# Fitting a nanobody to a helical surface of ClpB

How does a protein grip a surface that is both oily and charged? Our site on the Clp protease ClpB, from Gammaproteobacteria, mixes helical leucines with histidine, acidic residues and nearby prolines. A binder must cover hydrocarbon without stranding polar groups away from water.

The target sequence, possibly a single domain, is: MAGPVVDLDVSDLEPPEPLLRTLAALKQLPEGHYLRMIHRMKPHLLYEHLPDLGFLADTREGRDGRCEVYLWREGDAAAAQAASQASAGLPPWRE

Our starting nanobody is: EVQLVESGGGVVQPGGSLRLSCVASRILGPGNIMAWYRQTPGNQRDWLATILAKGAADYADSVKGRFTVSRDNAKNTVYLQMNSLRPEDTALYYCRDVLGNYWGQGTLVTVSS

Structure prediction before any mutation:
Amino acid sequence: MAGPVVDLDVSDLEPPEPLLRTLAALKQLPEGHYLRMIHRMKPHLLYEHLPDLGFLADTREGRDGRCEVYLWREGDAAAAQAASQASAGLPPWRE
Amino acid sequence: EVQLVESGGGVVQPGGSLRLSCVASRILGPGNIMAWYRQTPGNQRDWLATILAKGAADYADSVKGRFTVSRDNAKNTVYLQMNSLRPEDTALYYCRDVLGNYWGQGTLVTVSS
Repeated sequence: MAGPVVDLDVSDLEPPEPLLRTLAALKQLPEGHYLRMIHRMKPHLLYEHLPDLGFLADTREGRDGRCEVYLWREGDAAAAQAASQASAGLPPWRE
Repeated sequence: EVQLVESGGGVVQPGGSLRLSCVASRILGPGNIMAWYRQTPGNQRDWLATILAKGAADYADSVKGRFTVSRDNAKNTVYLQMNSLRPEDTALYYCRDVLGNYWGQGTLVTVSS
């Protein structure tokens, strides 16, 4: 059974495509779900935009060394819990 | 549909500065994202900078520290301040409305001694 994750790998895309794809995915993100976005780096423009969109994020170092950004709607406790469980074994992103 | 018109290009010596403008035909809105690109003959357009409606910006490594993107939302205008220009900055410069995927016609910058 598919879990509450929506996966998006933007690690091979050039700017501004990672931002575009992530914003589109967040717009469609179902209640109770979180977005797991794989990137080459911490996406600072996205972070600047998140408060206006009503989303929260947690950025982790994935097992392959790539950046894993976990995103969910502010106030969505089920999504927040699922994101926390999914990321719990990963260290915080460096820098 | 949005029409974008770039201006401010010209001929400048290495080390010089230019300020490009991009004027939009209508109000761009609070979620608008604008970007600057440049293109040399026979090549794809290269991304240079992105700017959010509230002013947060990001840059390609090749121009970071030399180029600054800014905007005046009251005038529906985005700017690119280009300093410490080099011959390799010679190109046709475009602005783009990123979410709408609208492009201007471009403004030519030539950096030559």

Structures and outcomes are all computed, with each effect coming from a comparison of modelled interfaces rather than a measurement. Numbering is sequential along each chain, not by an antibody convention. Every mutation is in the binder and is made on the baseline, the best design so far.

## 1. Positions 54 and 56

We begin in CDR2 with K54->N and A56->G. The lysine forms a salt bridge with target D52, and the alanine rests against target E48. Predicted binding is sharply reduced, and the model finds no reliable pose. Losing both contacts may loosen the loop, so we keep the starting design.

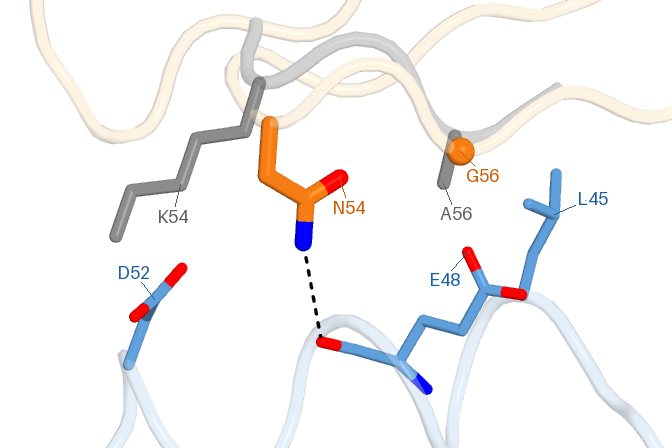
K54->N and A56->G near target L45, E48 and D52, with old side chains gray, new ones orange and target residues blue. These views use one predicted model apiece and draw its polar contacts as dashes; only those that persist from model to model count as bonds in the text.

## 2. Positions 30, 31 and 56

Now A56->G accompanies P30->R and G31->W, at CDR1 positions with no lasting target contact. This mutant is a better predicted binder and becomes the baseline. W31 lies against target L23, L26, K27, L53 and F55. R30 makes backbone-mediated hydrogen bonds with target H49 and D52 and touches L53, while G56 only grazes the surface. Covering that largely hydrophobic patch probably helps, although the mutations are not tested separately.

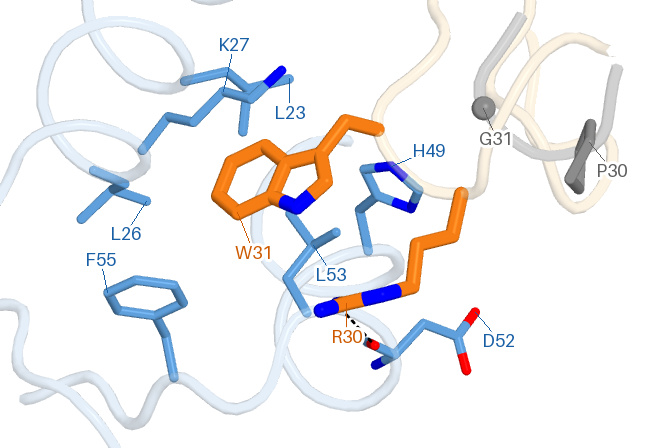
G31->W and P30->R beside target L23, L26, K27, H49, D52, L53 and F55.

## 3. Positions 30, 33 and 99

R30->Q replaces that arginine, while I33->K and L99->E change residues that together cover target L19, L20, L23 and A24. The combination is predicted to be severely damaging, leaving the binder's placement uncertain. Burying charges against leucines is a likely cost.

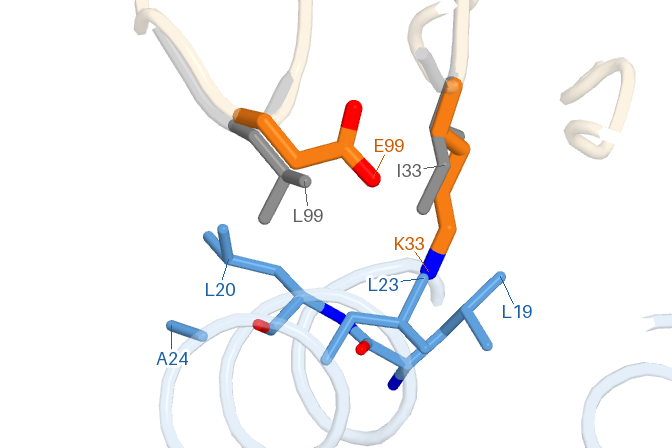
L99->E and I33->K, laid onto the baseline pose, near target L19, L20, L23 and A24.

## 4. Positions 57 and 98

A57->S alters a residue skimming target L45, and V98->R replaces a CDR3 contact with target L20. Predicted binding is greatly reduced. R98 still touches L20 and pairs with target E17, but binder R96 loses its own bridge to E17. The charge pair merely changes hands, while packing on target L19 and L53 suffers.

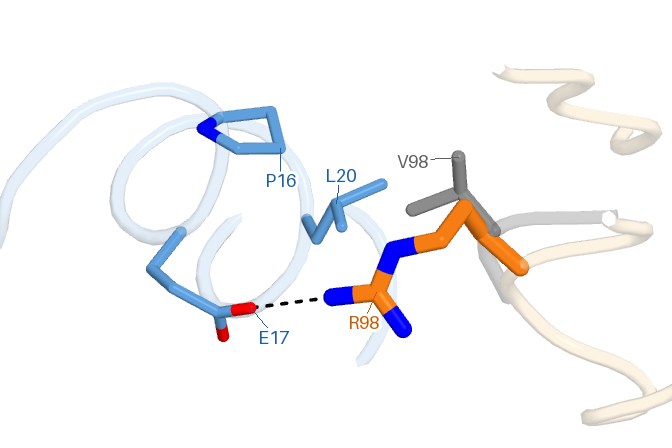
V98->R near target P16, E17 and L20.

## 5. Positions 56 and 57

G56->K and A57->G change residues that lightly brush target L45 and, for G56, E48. The result is a poorer predicted binder. K56 reaches both without forming a salt bridge, and binder R30 leaves target L53. Extra bulk or a looser backbone may disturb the fit.

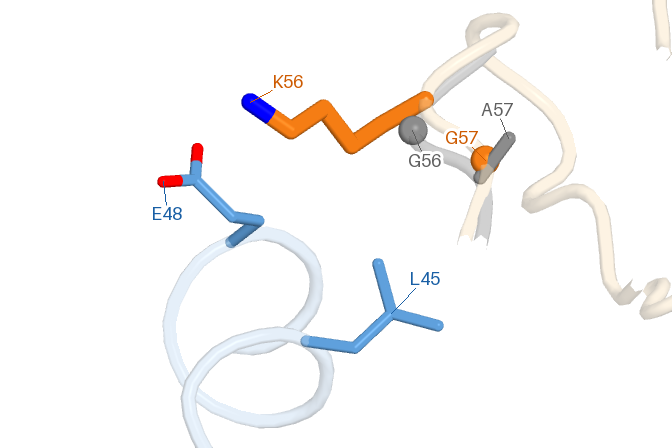
G56->K and A57->G beside target L45 and E48.

## 6. Positions 31, 57 and 99

Next come W31->N, A57->T and L99->K, replacing the ring on the hydrophobic patch, a glancing contact with target L45, and the leucine against target L20, L23 and A24. These are predicted to destabilize the complex strongly, and no dependable pose emerges. Polar side chains probably substitute badly for the two large hydrophobic ones.

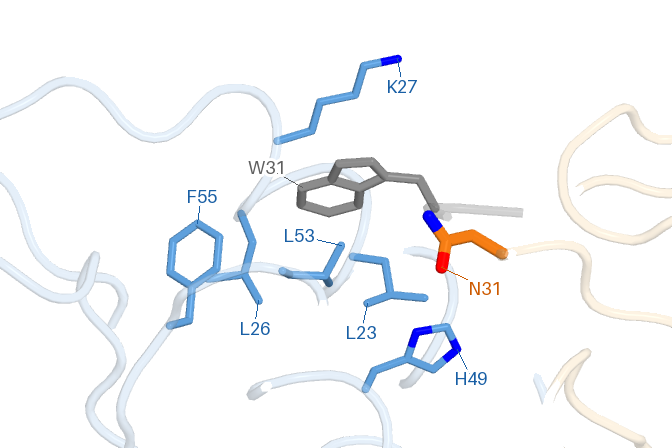
W31->N with target L23, L26, K27, H49, L53 and F55.

## 7. Positions 54 and 99

K54->N removes the bridge to target D52, and L99->P changes that same CDR3 leucine. Predicted binding is improved, and we carry both forward. N54 rests on target H49, and P99 keeps only L20. Binder I33 gains target L20, while binder T50 and V98 reach P16. Proline may stiffen the loop usefully, though its share is unknown. Notice that K54->N also appeared in mutant 1, so context matters.

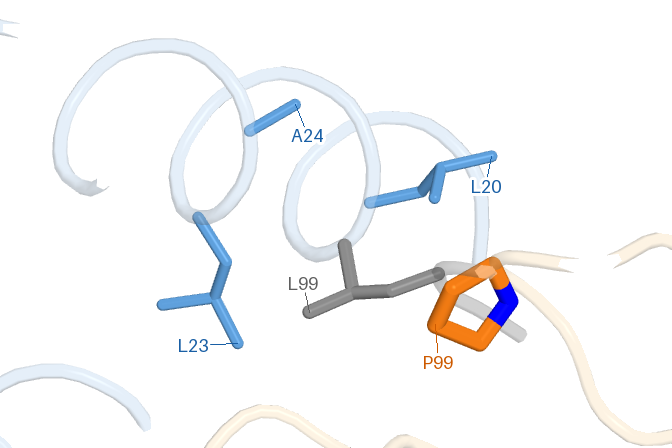
L99->P near target L20, L23 and A24.

## 8. Positions 30, 31 and 54

R30->S and W31->N shrink the CDR1 residues that meet around target L53, and N54->K changes a contact with target H49. We get a much poorer predicted binder in a shifted pose. S30 disengages, N31 touches only H49, and K54 regains target D52. That salt bridge apparently cannot repay the lost CDR1 contacts.

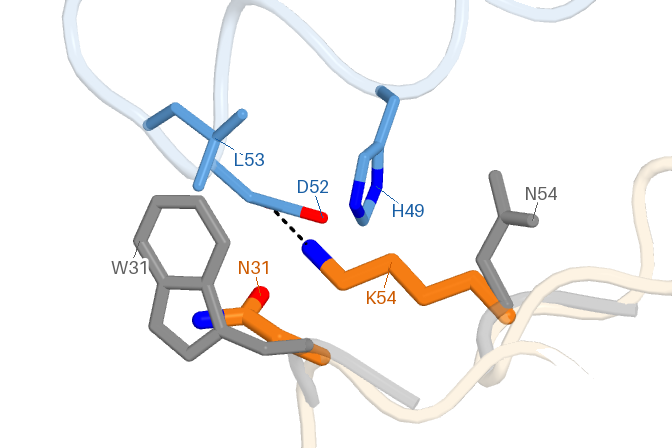
W31->N and N54->K near target H49, D52 and L53, with the old binder laid onto the new pose.

## 9. Positions 33, 52 and 58

I33->V trims a contact with target L19, L20 and L23, and L52->S one with L45 and H49. D58->N alters a residue at the edge of target L45. Together they are predicted to be highly damaging. V33 retains only L19, and S52 only H49, suggesting that shorter side chains leave the leucines poorly covered.

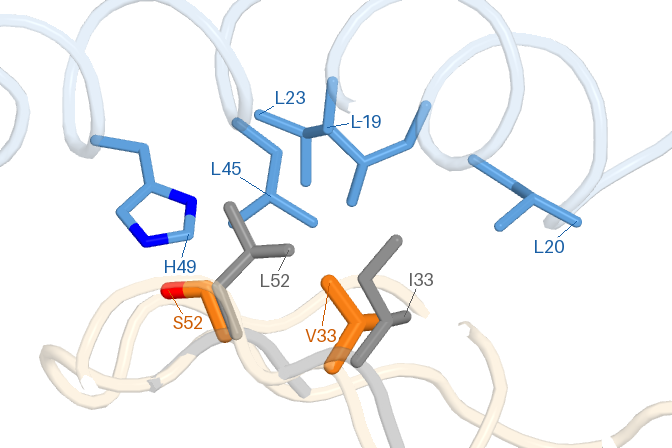
I33->V and L52->S against target L19, L20, L23, L45 and H49.

## 10. Positions 31 and 99

W31->D puts an acid where the ring meets the hydrophobic patch, and P99->I changes the contact with target L20. Predicted binding is drastically reduced, with no trustworthy arrangement of the partners. Since position 99 has already accommodated leucine, the aspartate is the likelier cause.

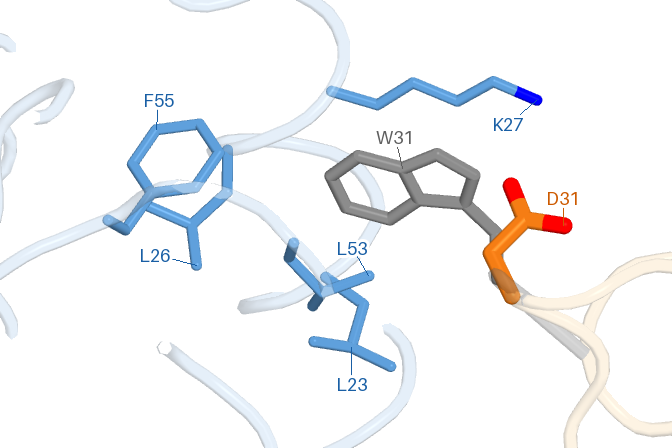
W31->D, laid onto the baseline pose, facing target L23, L26, K27, L53 and F55.

## 11. Positions 54 and 56

N54->Q lengthens the residue on target H49, and G56->R adds a side chain near target L45. The pair is predicted to destabilize the complex considerably. Yet Q54 hydrogen-bonds to H49, and R56 forms a salt bridge with target E48. Binder I33 loses target L20, but the contacts do not readily explain so large a drop.

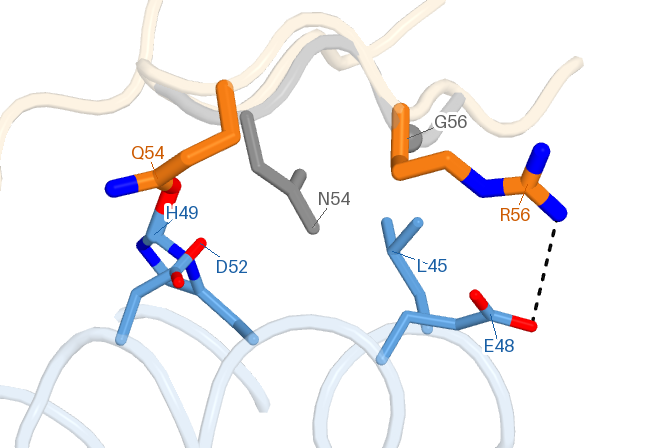
N54->Q and G56->R near target L45, E48, H49 and D52.

## 12. Positions 33 and 50

I33->L reshapes the residue on target L19, L20 and L23, and T50->N changes a CDR2 contact with target P16. These mutations are predicted to be advantageous, giving us a new baseline. L33 keeps L19 and L20, N50 stays on P16, and the binder's framework residue W47 now reaches P16 too. A closer fit around that proline may be responsible.

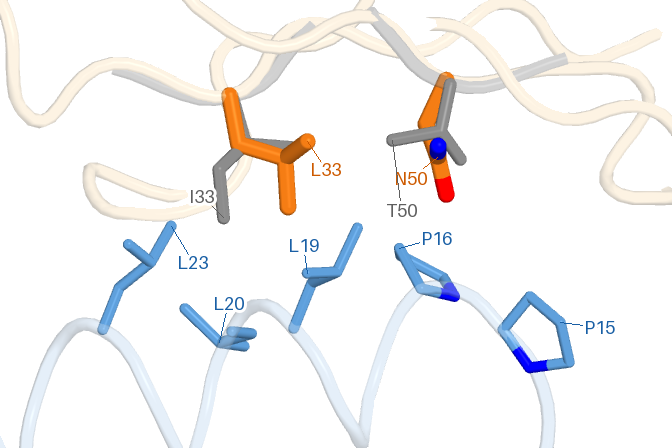
I33->L and T50->N beside target P15, P16, L19, L20 and L23.

## 13. Positions 31, 54 and 55

W31->N and N54->K again replace the contacts with the hydrophobic patch and target H49, joined by G55->N at a position that stands clear of the target. This is a far poorer predicted binder. The pose moves, none of the new residues holds a contact, and binder R30 loses its grip. Perhaps the tryptophan also positions its neighbour.

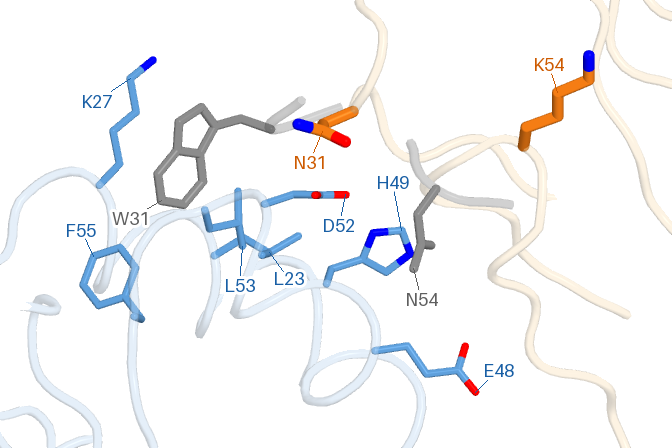
W31->N and N54->K near target L23, K27, E48, H49, D52, L53 and F55.

## 14. Positions 30, 50 and 54

R30->H changes the residue on target H49, D52 and L53. N50->Y enlarges the one on P16, and N54->Q extends the one on H49. Predicted binding is heavily reduced, and the pose is unresolved. Tyrosine may crowd the proline, but we have no contacts to check.

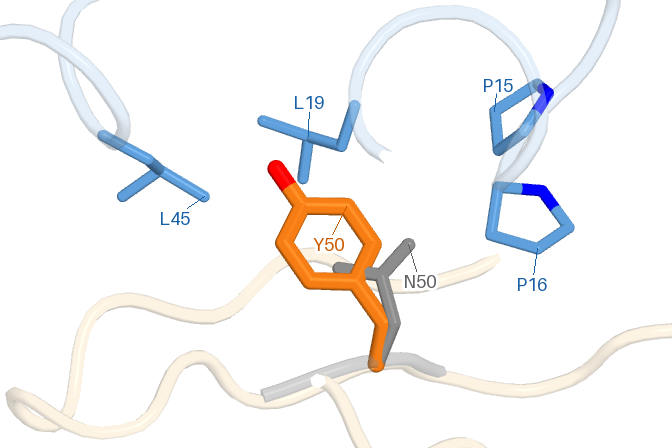
N50->Y, laid onto the baseline pose, near target P15, P16, L19 and L45.

## 15. Positions 54 and 96

N54->I makes the contact with target H49 hydrophobic, and R96->M changes a CDR3 residue just reaching target P16. The effect is predicted to be very damaging. I54 touches target H49 and L53, and M96 stays clear. Binder I54 and G55 make backbone hydrogen bonds with H49 while R30 loses its own, so CDR2 may be displacing CDR1.

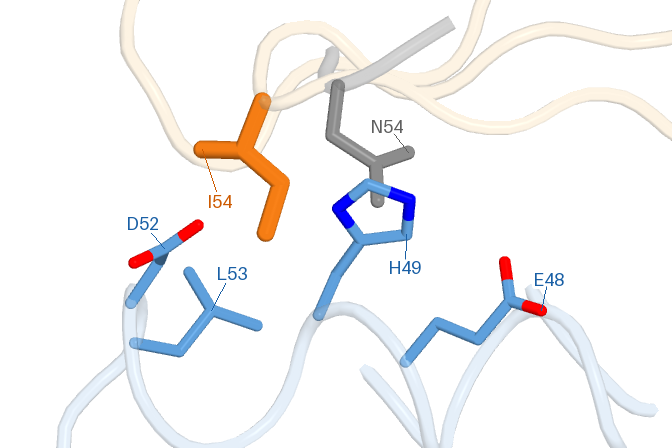
N54->I among target E48, H49, D52 and L53.

## 16. Positions 54 and 98

N54->H and V98->W introduce rings where the baseline meets target H49, and P16 and L20, respectively. Predicted binding is reduced. H54 hydrogen-bonds to H49 and touches E48, while W98 spreads over L20, L23 and A24. Both W98 and binder N50 lose P16, which may outweigh those gains.

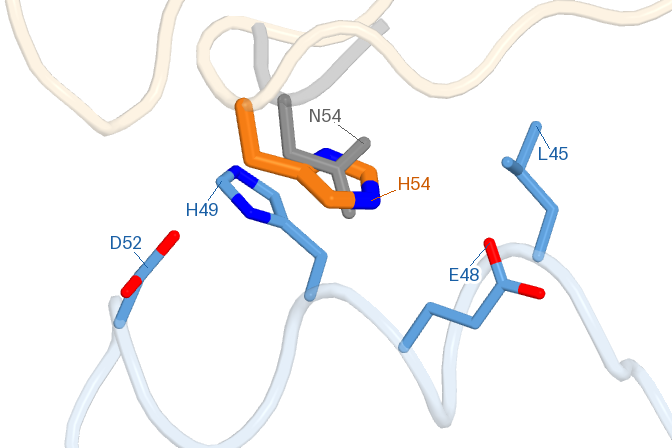
N54->H near target L45, E48, H49 and D52.

## 17. Positions 30, 31 and 96

R30->I and W31->Y replace the CDR1 pair around target L53, and R96->H alters the faint contact with target P16. The complex is predicted to be greatly destabilized, with no convincing pose. An aromatic ring alone may not suffice at position 31, though the other mutations could be responsible.

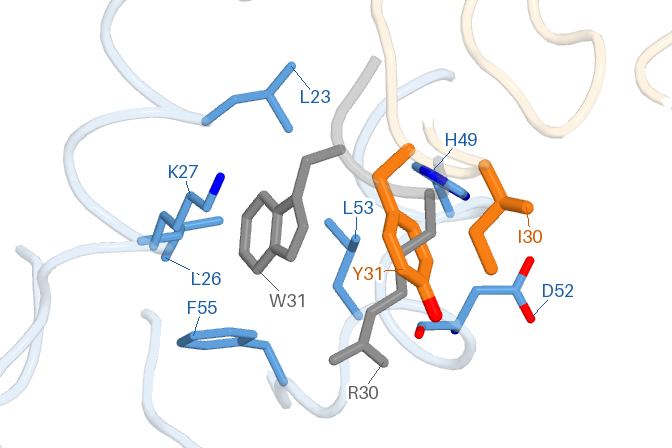
W31->Y and R30->I, laid onto the baseline pose, beside target L23, L26, K27, H49, D52, L53 and F55.

## What this target asks of a binder

Our best design is mutant 12, a far better predicted binder than the start, with a confidently modelled interface. It carries P30->R, G31->W, I33->L, T50->N, K54->N, A56->G and L99->P.

Its sequence is: EVQLVESGGGVVQPGGSLRLSCVASRILGRWNLMAWYRQTPGNQRDWLANILANGGADYADSVKGRFTVSRDNAKNTVYLQMNSLRPEDTALYYCRDVPGNYWGQGTLVTVSS

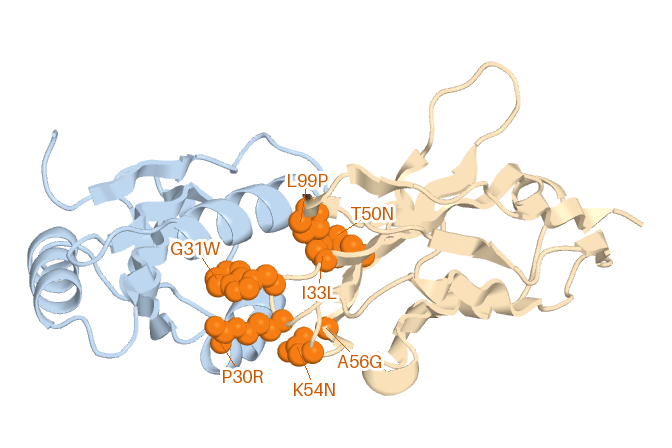
The final complex, with the target pale blue, the binder pale orange and side chains that differ from the start as orange spheres.

The predictions favor tryptophan at binder position 31, covering target L23, L26, K27, L53 and F55, with R30 alongside engaging H49, D52 and L53. They favor leucines at binder positions 33 and 52, the first against target L19 and L20, the second against L45 and H49. Binder W47, N50, V98 and P99 complete the cover over target P15, P16 and L20, while CDR2 does best with a modest asparagine at 54 and glycine at 56.

Because mutations came in groups, these preferences are inferences. The predictions argue against putting charged or small polar residues on the leucine surface, shortening the aliphatic contacts, or adding bulk around target P16 and E48. Above all, they discourage trading hydrophobic fit for an extra salt bridge.